User: The target is a MazF family transcriptional regulator.

Target sequence: MSIEGKHTPGPWGIMAVAVNAEMMPVAIIGQLDRPEGLAGITDAFAVCMVPLHGDEGRPNVSMICAAPVMFGSLKMLRRSGGLSDAMNDHIDAVLALAVAGVNEGEHI

Starting minibinder sequence: MKKKFYLVELPLKSGESIEIVAEVDEGLIDDEEELIEIVEESYSYIYEVDGKAYAREISEEEAEEKAPYVHIFALSTSLMR

In silico complex, binder last:
């Protein structure tokens, strides 16, 4: 039993650091094994922009960039056949959240 | 929008430096020292920066040649508000 994600494939990482005219630095996160040069900052490869300021900025970048690897690792563990039924159910719920869940509201 | 390009070397506390190609919309900085300060501050959220960065202006062609091998920085009016 597997849940397939359609998100941008990993690995993800910092493609660029950017600052706008208001001096708000962000990390531009996207697929690492891609694009050439300055054009690689475009929306075609970017997943999100993460504010860097504050105590949570860099940790948020790290957590976000790890998401594709964590997703893949959970799928591998689920397919292994070595886990309890309870653990398999838990992993299924987490994968379902990652594929179809939205925590803020579902009216979109 | 006219852009200028810079090569920035940013020293780290590890003793290593990172190279950065900076793409800057014209008019957003007064001089290279201002760019250096912005880059130092922005990357301090990611790395432990040590010492003073160095910047030199480079051509668009040189920026494109280096960009796949170095870090990318953008200072742009078209990014987040």
């Amino acid at each position: 039993m597997s849940i397939e994600g359609k998100h941008t494939p990993g690995p993800w990482g910092i493609m660029a650091v950017a600052v706008n005219a208001e001096m708000m630095p962000v990390a531009i996160i996207g697929q690492l094994d891609r694009p050439e040069g300055l054009a690689g900052i475009t929306d075609a490869f970017a997943v999100c922009m993460v504010p860097l300021h504050g105590d949570e900025g860099r940790p948020n970048v790290s957590m976000i960039c790890a998401a594709p690897v964590m997703f893949g690792s959970l799928k591998m563990l689920r397919r292994s056949g070595g886990l309890s039924d309870a653990m398999n159910d838990h992993i299924d719920a987490v994968l379902a959240l990652a594929v179809a869940g939205v925590n803020e509201g579902e009216h979109i | 929008m006219k852009k200028k390009f810079y090569l920035v070397e940013l020293p780290l506390k590890s003793g290593e430096s990172i190279e950065i190609v900076a793409e800057v919309d014209e008019g957003l900085i007064d001089d290279e020292e201002e760019l250096i300060e912005i880059v130092e501050e922005s990357y301090s959220y990611i790395y432990e920066v040590d010492g003073k960065a160095y910047a030199r202006e480079i051509s668009e062609e040189e920026a494109e040649e280096k960009a796949p091998y170095v870090h990318i920085f953008a200072l742009s009016t078209s990014l987040m508000r």

Model: All structures and effects described here are computed predictions, not measurements, and real binding may differ.

User: Does the F5Y, S42A, P68K, A74I mutant weaken or strengthen the binder's association with the target?

Model: It is predicted to strengthen it, and becomes the parent sequence. On binder strand 4, I74 keeps alanine's backbone hydrogen bonds to target V17 and V19 and also reaches target I41, plausibly burying more hydrophobic surface. Y5 meets target L38 as F5 did, while positions 42 and 68 still contribute little contact. No single mutation can be credited.

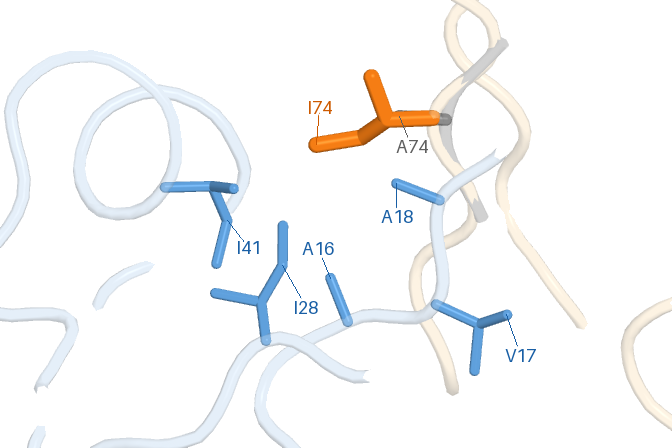
A74I near target V17, A18 and I41, with the old side chain gray, the new one orange and target residues blue. Each close-up shows one of several predicted models, with close polar atoms joined by dashes; the text follows the consensus of the predictions, so the two can differ.

User: Evaluate the effect of I46L, L79F and R81Q on affinity.

Model: There is no discernible effect on predicted affinity, so the parent sequence stays. L46 adds target I14 and a hydrogen bond from its backbone to target R58. F79 adds target I28 and a backbone bond with target A21, which Q81 grazes. Binder I38 and I74 lose their links to target V19, perhaps offsetting those gains.

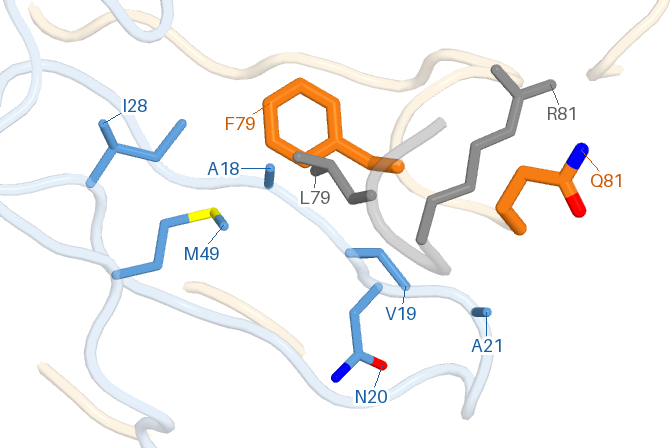
L79F and R81Q near target A18, A21, I28 and M49.

User: Is binding worse or better with V21L, E41Y and A67V?

Model: Better, by prediction, and all three mutations carry forward. Where E41 had no steady contact, Y41 lies against target P25 and hydrogen-bonds to the backbone of target M23. On binder helix 2, V67 extends alanine's contact with target L38 to G37 and I41, although L21 touches L38 less than valine did. Fuller coverage of either patch could explain the gain.

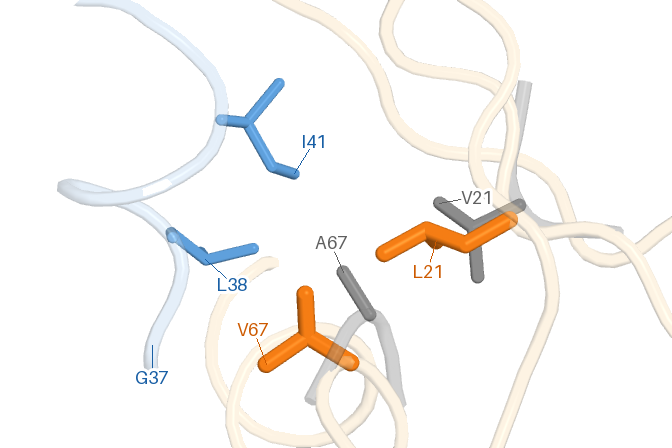
A67V and V21L near target G37, L38 and I41.

User: Good or bad for binding: E60Q, E64K, K68R and I74V?

Model: Bad for predicted binding, so the parent sequence is kept. The three helix 2 positions lose their contacts around target E36, G37 and L38, including E64's hydrogen bond to the L38 backbone. V74 still pairs with target V17 but seems too short to reach target A16 and I41.

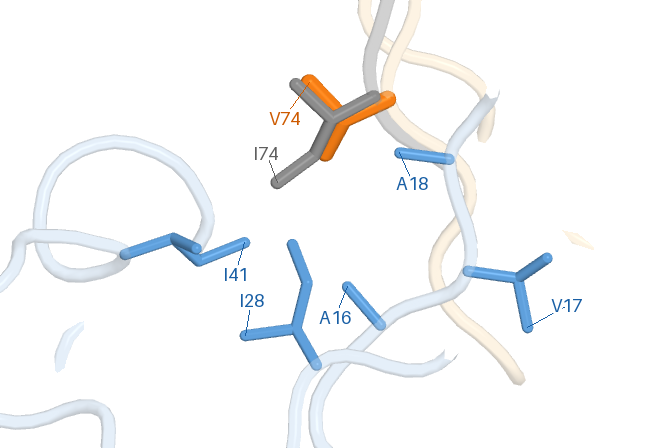
I74V near target A16, V17 and I41.

User: Is I46L with T77E a gain-of-affinity combination?

Model: Yes, predicted affinity improves, and this becomes the parent sequence. On binder helix 1, I46 touched only target L52; L46 also meets I14 and R58, with its backbone hydrogen-bonded to R58. Position 77 has no steady contact either way. Leucine's shape is the likelier cause, though it brought no net gain alongside L79F and R81Q.

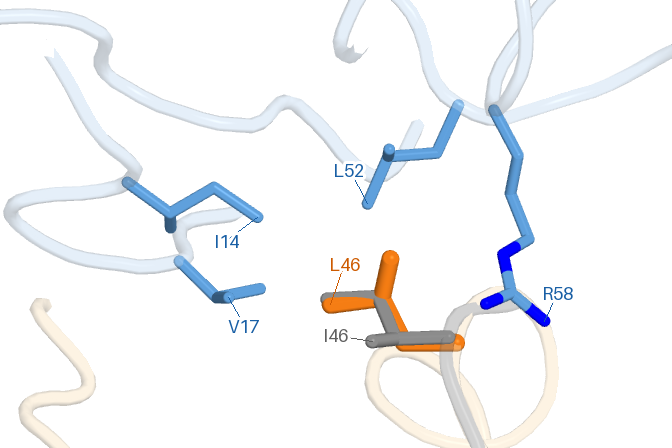
I46L near target I14, L52 and R58.

User: How does the I72L, I74L, L75I, M80Y mutant fare compared with the parent sequence?

Model: It is predicted to fare worse. The three strand positions keep their contacts, while position 80 trades target V19 for N20 and A21. Binder Y41 loses its hydrogen bond to target M23, and binder A42 leaves target P25. Helix 1 may sit less well, but the responsible mutation is unclear.

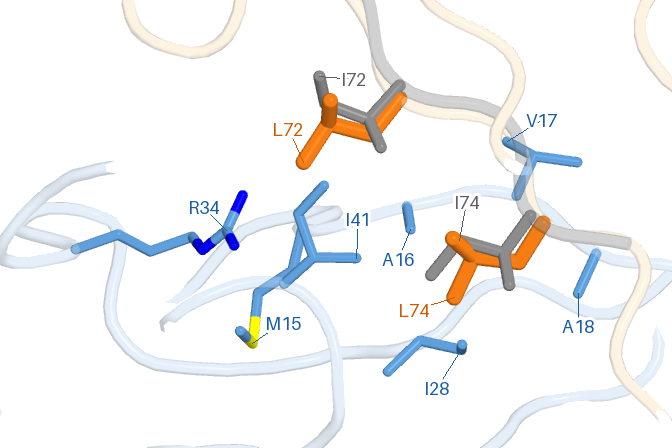
I74L and I72L near target A16, V17 and I41.

User: Do L46W and F73Y weaken or strengthen the association?

Model: They greatly weaken the modelled association. W46 keeps leucine's neighbors and adds target V17, but loses the backbone hydrogen bond to target R58. Y73 covers target V17, A18 and V19 just as F73 did. Tryptophan may be too bulky, or the tyrosine hydroxyl costly to bury; the contacts alone hardly explain so large a drop.

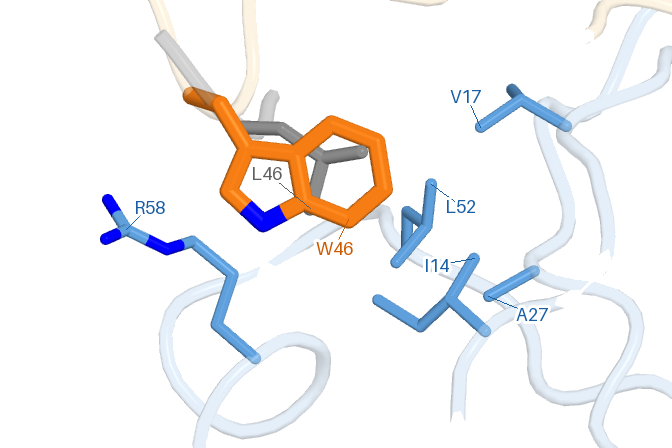
L46W near target I14, V17, L52 and R58.

User: What is the effect of Y45D, E64Q, I72Q and L79E on affinity?

Model: Predicted affinity falls sharply. D45 loses tyrosine's contacts with target P25 and H53, and Q64 loses target G37 and the hydrogen bond to L38. Q72 gives up target I41, while E79 exchanges target M49 for a backbone bond with A21. Binder I38 also leaves target V19 and M23. Polar side chains probably suit these largely hydrophobic patches poorly.

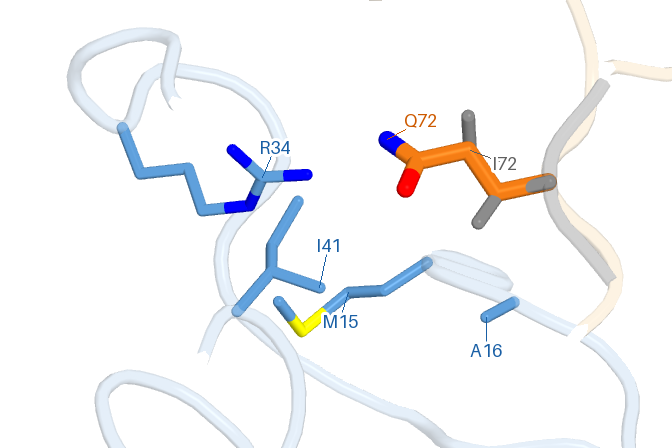
I72Q near target A16 and I41.

User: Is binding worse or better with Y43K and F73I?

Model: Far worse, according to the prediction. Y43 rested against target V17, which K43 only brushes. I73 keeps target V17 and V19 but loses A18, and the salt bridge from binder K68 to target E36 disappears. Binder I74 gains contacts, but these apparently cannot replace the aromatic cover over the target strand.

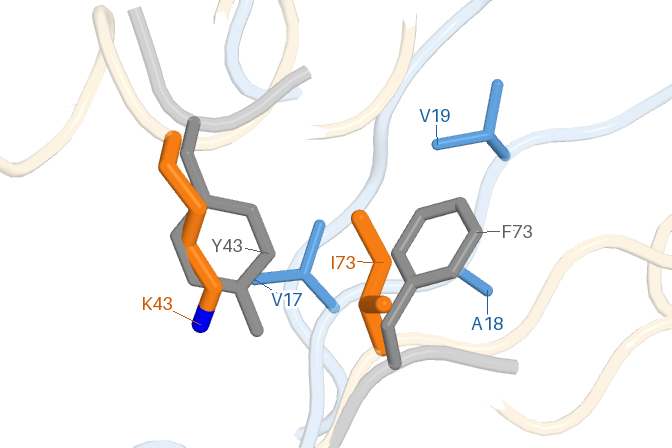
F73I and Y43K near target V17, A18 and V19.

User: Good or bad for binding: E64Q with I74L?

Model: Bad, as modelled. Q64 retains glutamate's contacts with target G37 and L38, hydrogen bond included. L74 retains target A16, V17 and I41 and adds T42. The contacts do not explain the decline, though the lost charge or altered branching might matter.

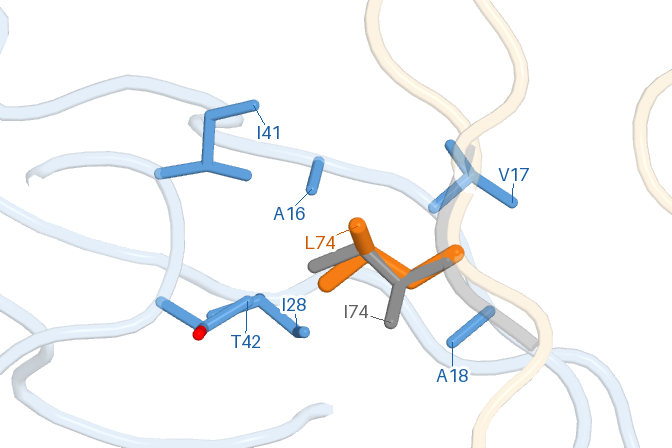
I74L near target A16, V17, I41 and T42.

User: Is L46I, E60K, V67S a gain-of-affinity mutant?

Model: No, it reduces predicted affinity. Returning to I46 gives up target I14 and R58, and K60 loses glutamate's contact with target L38. S67 gains a hydrogen bond to the L38 backbone but no longer reaches target I41. That bond seems insufficient to make up for the combined loss of packing.

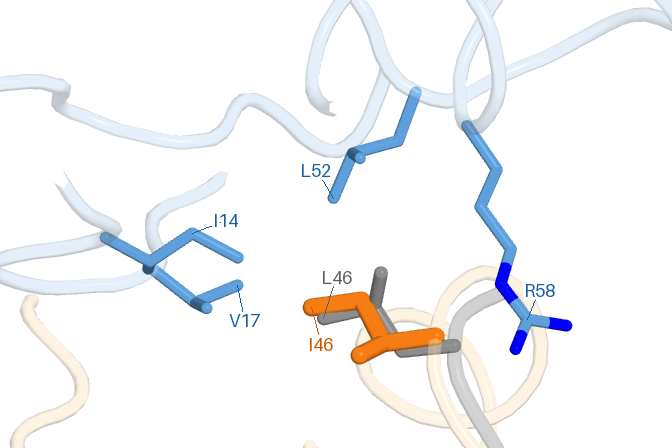
L46I near target I14, L52 and R58.

User: Briefly, how does the A42V, Y43F, F73I mutant compare with the parent sequence?

Model: It is expected to fare worse. V42 keeps target P25 and adds V17, which F43 touches as tyrosine did. However, I73 holds only target V17, losing A18 and V19, and binder I38 and I74 lose target V19 and I41 respectively. Both mutants containing F73I decline, suggesting that phenylalanine spans this strand better.

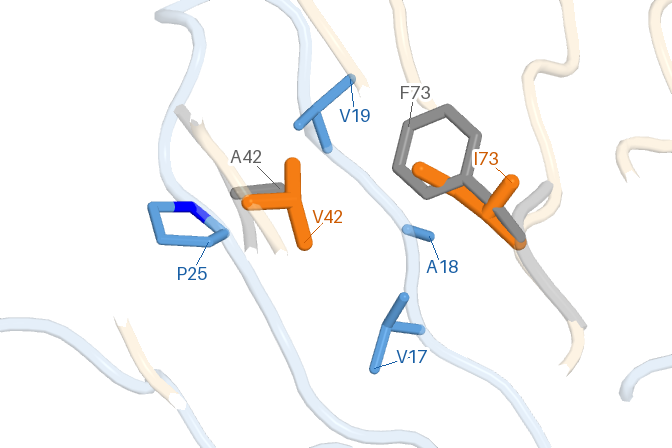
A42V and F73I near target V17, A18, V19 and P25.

User: Do I38V and R81F weaken or strengthen the association?

Model: They are predicted to weaken it. V38 still meets target V19 and M23, while F81 loses arginine's faint contact with target A21. Binder A42, K68 and M80 lose target P25, E36 and V19 respectively. The shorter valine may shift how the binder sits, though its effect is not isolated.

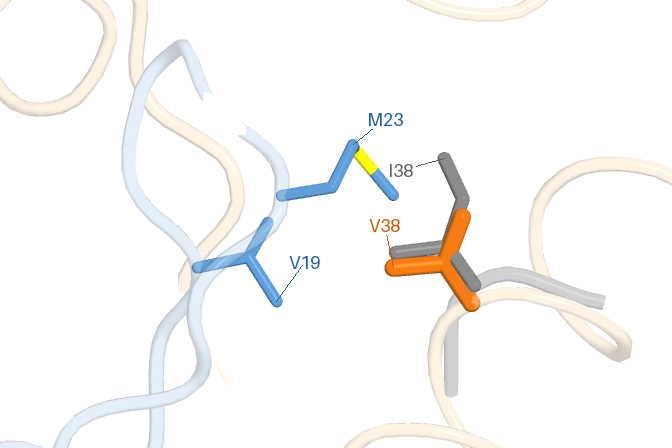
I38V near target V19 and M23.

User: Evaluate the effect of I38V, K68Y and M80V on affinity.

Model: Computed affinity decreases. V38 again keeps its partners. Y68 replaces the salt bridge to target E36 with contacts at target P35 and G37, including a hydrogen bond to the G37 backbone. Position 80 moves from target V19 to A21. The E36 and V19 losses echo the previous mutant, so they may matter, as may the shared I38V.

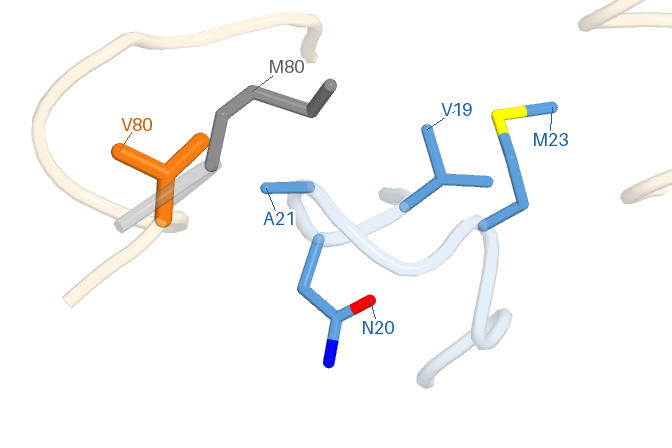
M80V near target V19 and A21.

User: Is binding worse or better with Y5M and V67T?

Model: Worse, in the prediction. M5 only skims target L38, where tyrosine made steady contact. T67 keeps target L38 but loses G37 and I41, and binder E60 and A63 also part from L38. Threonine resembles valine in shape, so its hydroxyl may be unwelcome on this nonpolar patch.

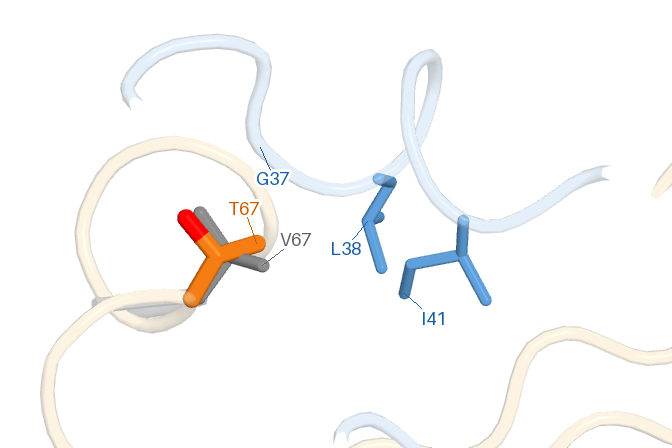
V67T near target G37, L38 and I41.

User: Good or bad for binding: Y41F with F73L?

Model: Bad for expected binding. F41 lies against target M23 and P25 but lacks the hydroxyl to bond with the M23 backbone. L73 only grazes target V17 and V19, whereas F73 covered both and A18. Either loss could outweigh the backbone bond that binder I74 regains with target V19.

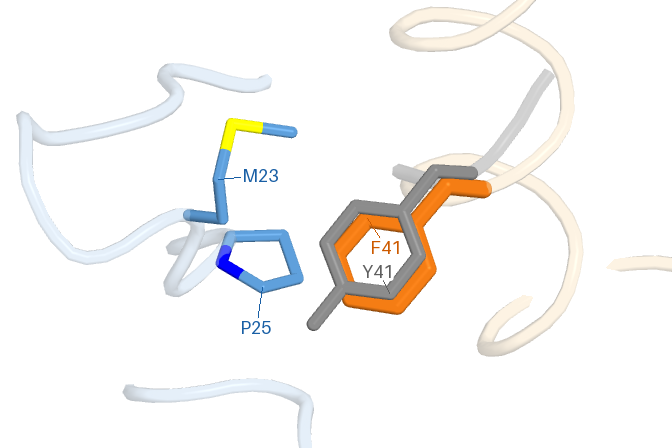
Y41F near target M23 and P25.

User: Do A63T, F73P and L79K bring a gain in affinity?

Model: No, predicted affinity drops steeply. The parent residues touched target L38, V17 through V19, and M49 respectively, but the mutant cannot be placed reliably, so its contacts are unknown. Proline could disrupt the binder's pairing strand, and lysine could bring charge to a hydrophobic patch.

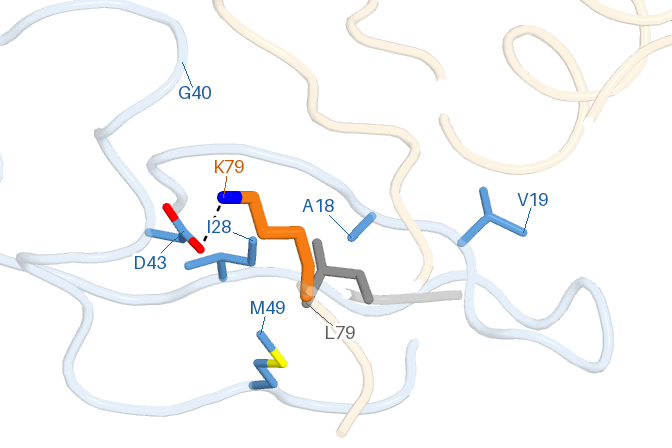
L79K near target A18, I28 and M49.

User: How does the L46E, V67L, L75I, R81Y mutant fare relative to the parent sequence?

Model: It is predicted to fare far worse. E46 loses target I14 and L52 and scarcely reaches R58, despite their opposite charges. L67 adds target P35 and Y81 settles against target A21, but I75 loses a faint contact with target V19, and binder I72 leaves target I41. Losing the hydrophobic side chain at 46 is a plausible main cause.

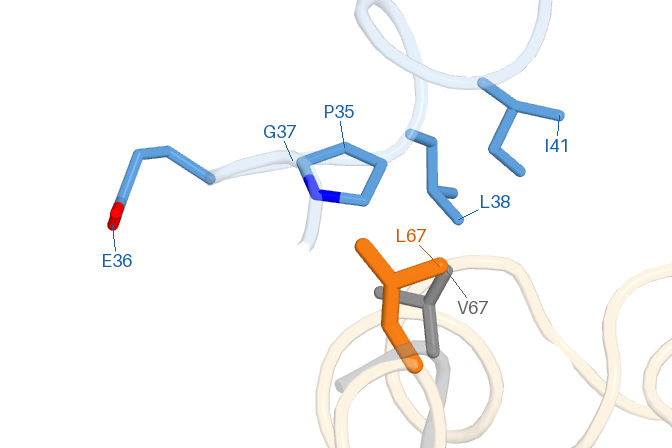
V67L near target P35, G37, L38 and I41.

User: Which design is best overall, and what does this target want from a binder?

Model: The best carries F5Y, V21L, E41Y, S42A, I46L, A67V, P68K, A74I and T77E, and is predicted to bind far better than the start.

Final sequence: MKKKYYLVELPLKSGESIEILAEVDEGLIDDEEELIEIVEYAYSYLYEVDGKAYAREISEEEAEEKVKYVHIFILSESLMR

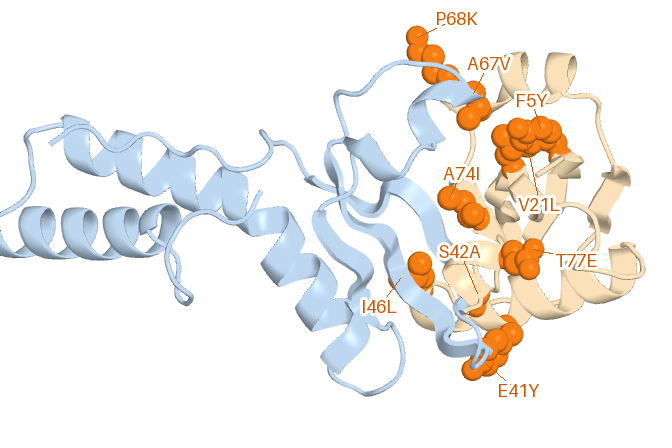
The final complex, with the target pale blue, the binder pale orange and side chains that differ from the start as orange spheres.

The predictions favor a binder strand paired with the target backbone at V17, flanked by largely hydrophobic helix contacts. Since the mutations come in groups, individual preferences are inferences. On that strand, isoleucines at 72 and 74 suit target A16 and I41, and phenylalanine at 73 spans target V17 through V19.

On binder helix 1, the favored set is I38 against target V19 and M23, Y41 bonding to the target M23 backbone, aromatic rings at 43 and 45 over target V17 and P25, and leucine at 46 among target I14, L52 and R58. Around target L38, it is binder Y5, E60, A63, a hydrogen-bonding E64 and a nonpolar V67, with binder K68 pairing with target E36. Binder L79 and M80 add hydrophobic contact with target M49 and V19.

The predictions disfavor mutants that put charged or strongly polar side chains at binder 43, 45, 46, 72 or 79, tryptophan at 46, or a hydroxyl at 67. They also argue against replacing F73, and against assuming that conservative changes such as I38V, I74V or I74L are harmless.